The target is a bacterial GNAT family acetyltransferase: MEIRDVTSADIPAAVILWSRVGLTRPWNPPETDLQRALDGPTSTVLGAFDGERGLVGTAMVGHDGHRGWIYYLAVDSGHRSTGLGRQLMAAAETWLRAEGAVKVQLMIRSGNDAVLGFYDHLGYEDSDVQVRSKWLDR

Our starting binder is a nanobody, numbered sequentially along its chain: QVQLQESGGGLVQAGGSLRLSCAASAASFSIQLMGWYRQAPGKERAAAAAAAKDGLTYAADSVKGRFTISRDNAKNTVYLQMNSLKPEDTAVYYCAAVVYTDKGRDYWGQGTQVTVSS

The target's site has a helical face, with A9, P12, A13, V15 and I16 amid the charged D10, R20 and E31, and a loop from D50 to G54. The nanobody's framework, CDR1 and CDR2 meet the helical face, while CDR3 reaches the loop. All structures and binding effects here come from computation, not from experiment. We compare each mutant with the reference, the best design so far, and mutations are always in the binder.

We begin with L33F in CDR1, where the leucine rests against the target's A13. Predicted binding is much weaker. The mutant has no reliable placement on the target, perhaps because a ring needs more room than the helix leaves.

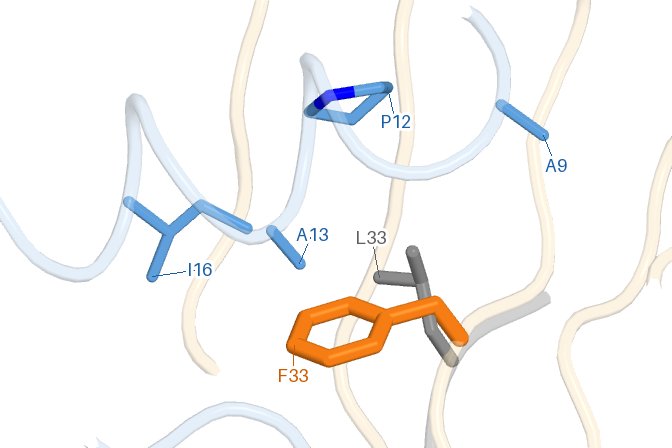
L33F near the target's A9, P12, A13 and I16, with the old side chain gray, the new one orange and target residues blue. Each close-up shows one of several predicted models, with close polar atoms joined by dashes; the discussion ignores those that don't recur across predictions.

Next, A50G comes with G104D. A50 in CDR2 grazes the target's P12, and G104 in CDR3 has no lasting contact. The predicted effect is strongly negative, and the binding mode is uncertain. Removing or adding a glycine can alter backbone flexibility, so either mutation could be responsible.

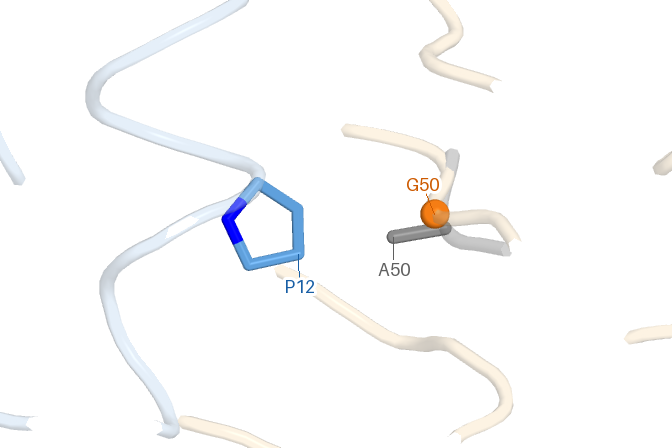
A50G beside the target's P12.

A50N, alone, puts a polar amide where the methyl group brushes the target's P12. Predicted binding is weaker, with no well-defined complex. Asparagine may be too large or too polar beside the proline ring.

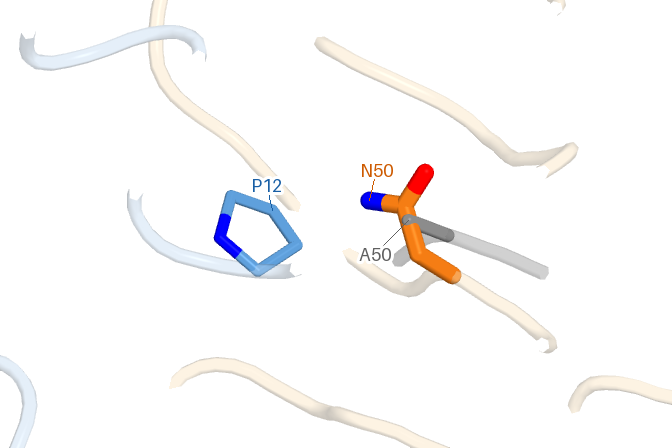
A50N and the target's P12.

Now we pair D54G and Y58F in CDR2. D54 forms a salt bridge with the target's R20, and Y58 lies across its P12, V15, I16 and E31. The predicted effect is negative, and the mutant's position is unresolved. A charge and a hydroxyl disappear together, so we cannot separate their costs.

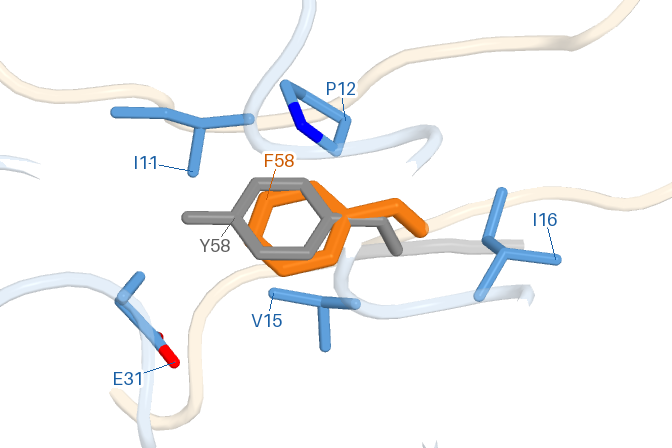
Y58F among the target's P12, V15, I16 and E31.

L33W enlarges the side chain touching the target's A13, while D106L changes a CDR3 residue with no steady partner. This gives much weaker predicted binding and no dependable pose. Crowding at position 33 would fit the phenylalanine result, though D106L may contribute.

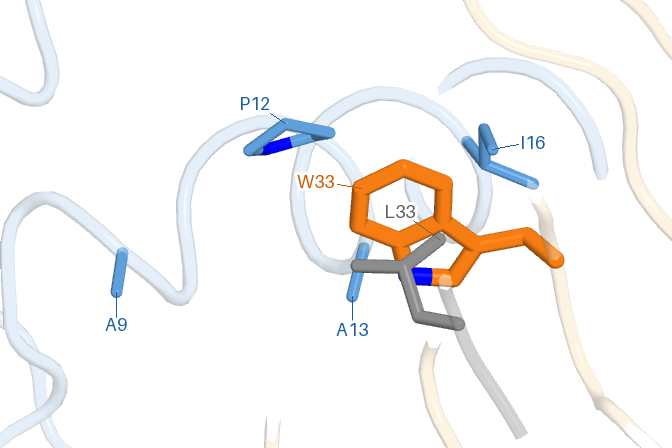
L33W near the target's A9, P12, A13 and I16.

Then come A50V, next to the target's P12, and Y58E, which replaces the ring covering P12, V15, I16 and E31. Predicted binding is far weaker, and the docking is uncertain. Plausibly, glutamate covers the nonpolar patch poorly and repels the target's E31, while valine may crowd the proline.

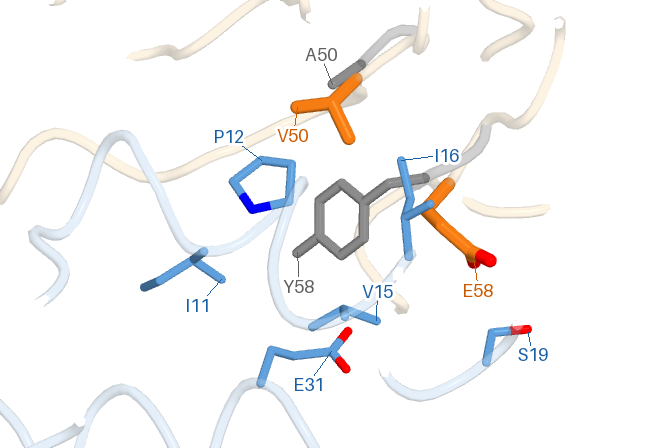
Y58E and A50V laid onto the reference pose, near the target's P12, V15, I16 and E31.

D54M and Y58M put methionines in place of the aspartate paired with the target's R20 and the tyrosine on its helical face. The predicted effect is strongly negative. No clear binding mode emerges; a flexible, neutral chain probably substitutes poorly for a charge or a flat ring.

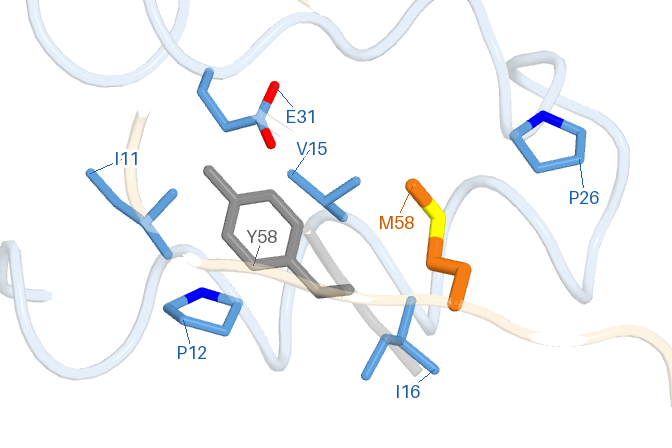
Y58M with the target's P12, V15, I16 and E31.

L56D changes a CDR2 leucine lying against the target's I16 and R20. Predicted binding is much stronger, and this mutant becomes the reference. The aspartate keeps both contacts and adds a salt bridge to R20, the likely source of the gain. Elsewhere, binder Y58 and Y100 gain hydrogen bonds to the target's E31 and D10, respectively, and binder Q32 reaches the target's G54. Binder T101 loses its backbone hydrogen bond to G51.

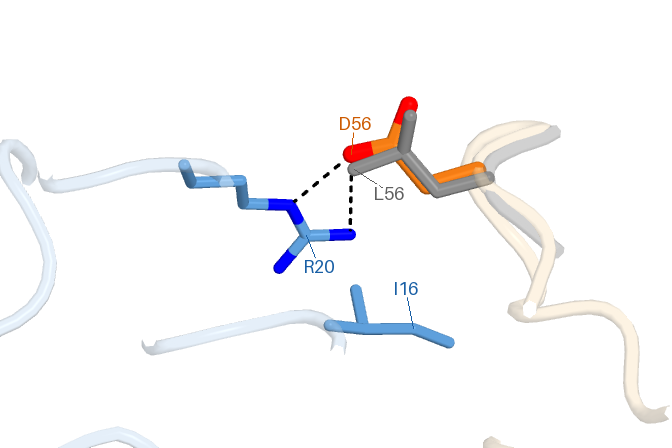
L56D beside the target's I16 and R20.

On this background we try Y58H with D106N. Y58 covers the helical patch and hydrogen-bonds to the target's E31, while D106 sits near the like-charged D10. Predicted binding is much weaker. Histidine keeps the hydrogen bond but loses P12, whereas N106 touches the target's A9 and hydrogen-bonds to T7. Reduced coverage by the smaller ring may outweigh those gains, though the mutations are not tested separately.

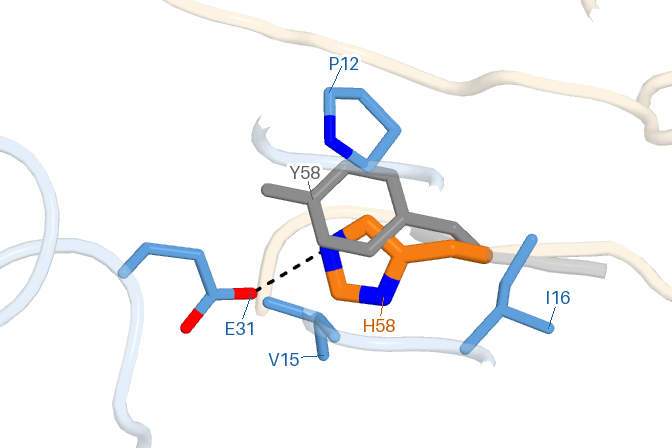
Y58H against the target's P12, V15, I16 and E31.

Y58R changes only that tyrosine, with its nonpolar contacts and its hydrogen bond to the target's E31. The predicted effect is strongly negative, with no trustworthy arrangement of the partners. Arginine could in principle pair with E31, so the result suggests that the ring's fit matters more.

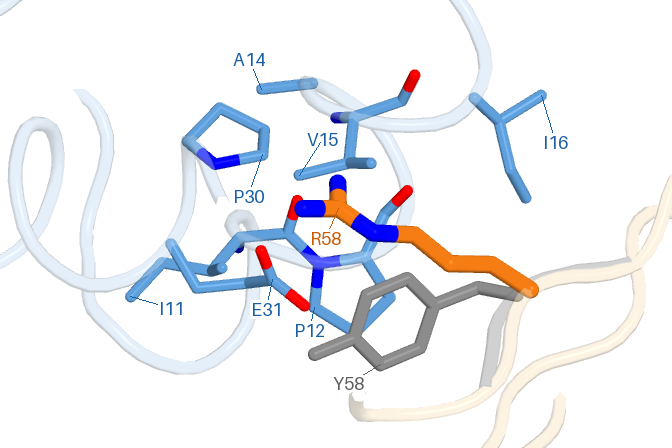
Y58R laid onto the reference pose, near the target's P12, V15, I16 and E31.

Next are A52Y and D106Y. A52 in CDR2 only skims the target's I16 and R20, and D106 still faces D10. Predicted binding is stronger, so both mutations enter the reference. Y52 settles against the target's A13, I16 and R20. Y106 lies on A9 and hydrogen-bonds to its backbone and to D10. Binder Y58 loses its hydrogen bond to E31, while the backbone of binder D61 gains one. Filling space and relieving repulsion could both help.

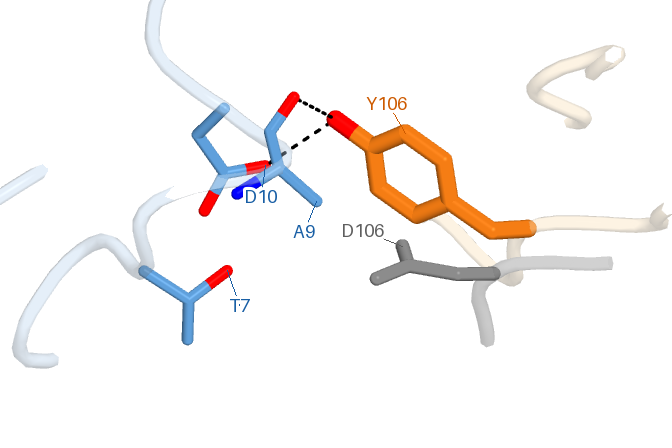
D106Y beside the target's T7, A9 and D10.

D56L with Y58W restores leucine at the salt bridge to the target's R20 and enlarges the ring over P12, V15 and I16. We get much weaker predicted binding and an unsettled complex. Undoing L56D probably costs a lot, leaving tryptophan's own effect unclear.

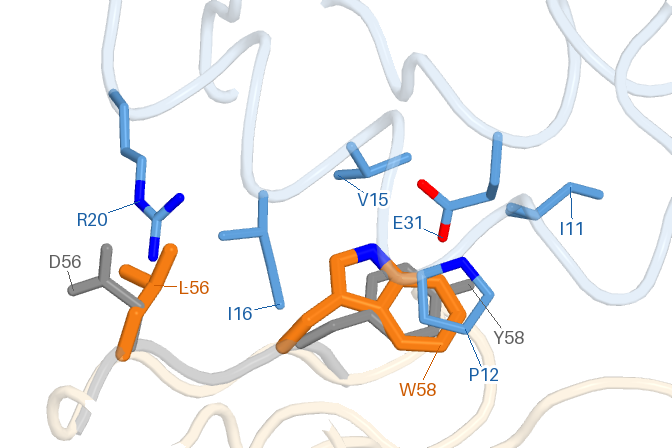
Y58W and D56L laid onto the reference pose, near the target's P12, V15, I16, R20 and E31.

Y52F removes the hydroxyl from the ring on the target's A13, I16 and R20, and Y100I replaces the CDR3 ring touching its R53 and G54. The predicted effect is strongly negative. Without a reliable pose, contacts cannot tell us whether the missing hydroxyl or isoleucine's branched shape is to blame.

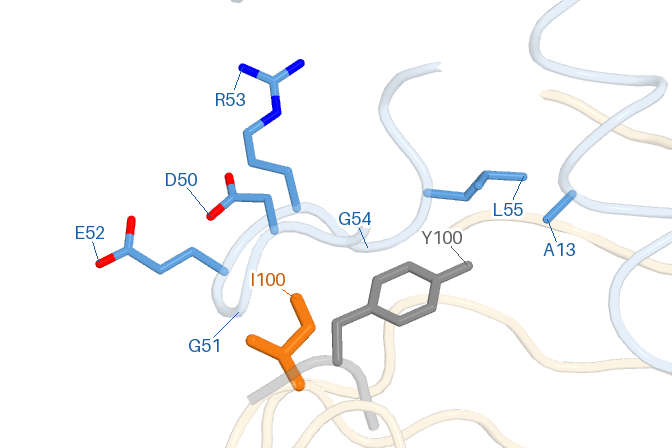
Y100I laid onto the reference pose, by the target's loop from D50 to L55.

Within CDR3, V98Y changes a valine with no stable contact, and Y100L replaces the tyrosine on the target's R53 and G54. Predicted binding is stronger, and the pair joins the reference. Y98 takes over the target's G54, while L100 lies along G51, E52 and R53. Together they seem to cover the loop better, although neither can be credited alone.

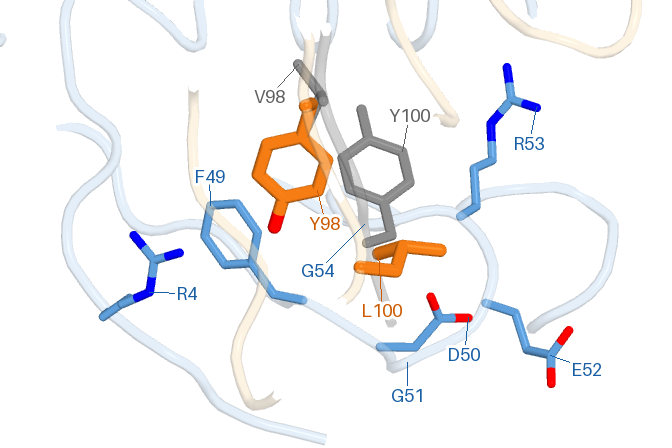
Y100L and V98Y at the target's F49 and loop residues D50 to G54.

Q32N shortens a CDR1 side chain that touches the target's R53 and hydrogen-bonds to the backbone of E52. Predicted binding is essentially unchanged, so the reference stays. Asparagine bonds to the backbone of R53 instead, apparently an even trade.

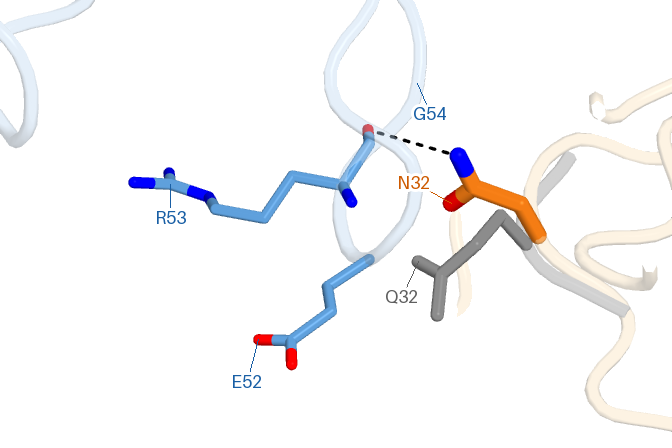
Q32N beside the target's E52, R53 and G54.

We also combine Q32N, at that same loop contact, with S28N, a CDR1 position with no regular partner. The predicted effect is about neutral, and we keep the reference. N32 again finds the backbone of the target's R53, while N28 makes no lasting contact, which may explain why it adds nothing.

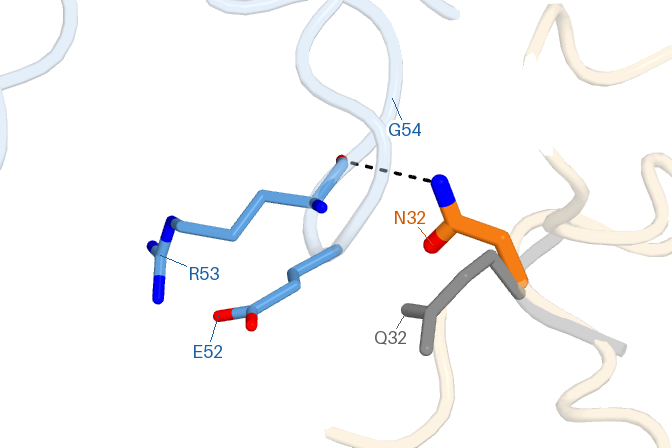
Q32N, from the double mutant, with the target's E52, R53 and G54.

The best design therefore carries A52Y, L56D, V98Y, Y100L and D106Y. Its modelled interface is well defined, and its predicted binding is much stronger than at the start.

Its sequence is: QVQLQESGGGLVQAGGSLRLSCAASAASFSIQLMGWYRQAPGKERAAAAAAYKDGDTYAADSVKGRFTISRDNAKNTVYLQMNSLKPEDTAVYYCAAYVLTDKGRYYWGQGTQVTVSS

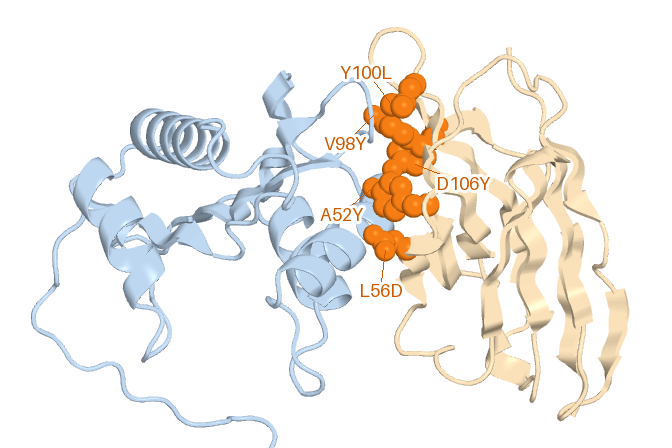
The final complex, with the target pale blue, the binder pale orange and the side chains that differ from the start as orange spheres.

So what does this target want? The predictions favor acidic side chains facing its arginines: in the final model, binder D56 pairs with R20 and R53, and binder D54 with R53. They favor tyrosines along the helical face, with Y58 over the target's P12, V15 and I16, Y52 on A13 and I16, and Y106 at A9 and D10, supported by framework Y37, A47 and W108. On the target's loop, they favor binder Y98 with L100, and either glutamine or asparagine at position 32 to bond with the backbone.

They disfavor large rings at binder position 33 and replacing the small A50, and they suggest keeping acidic side chains away from the target's D10. Above all, they favor keeping D56 and Y58: every mutant that replaces either has weaker predicted binding, though most also carry another mutation.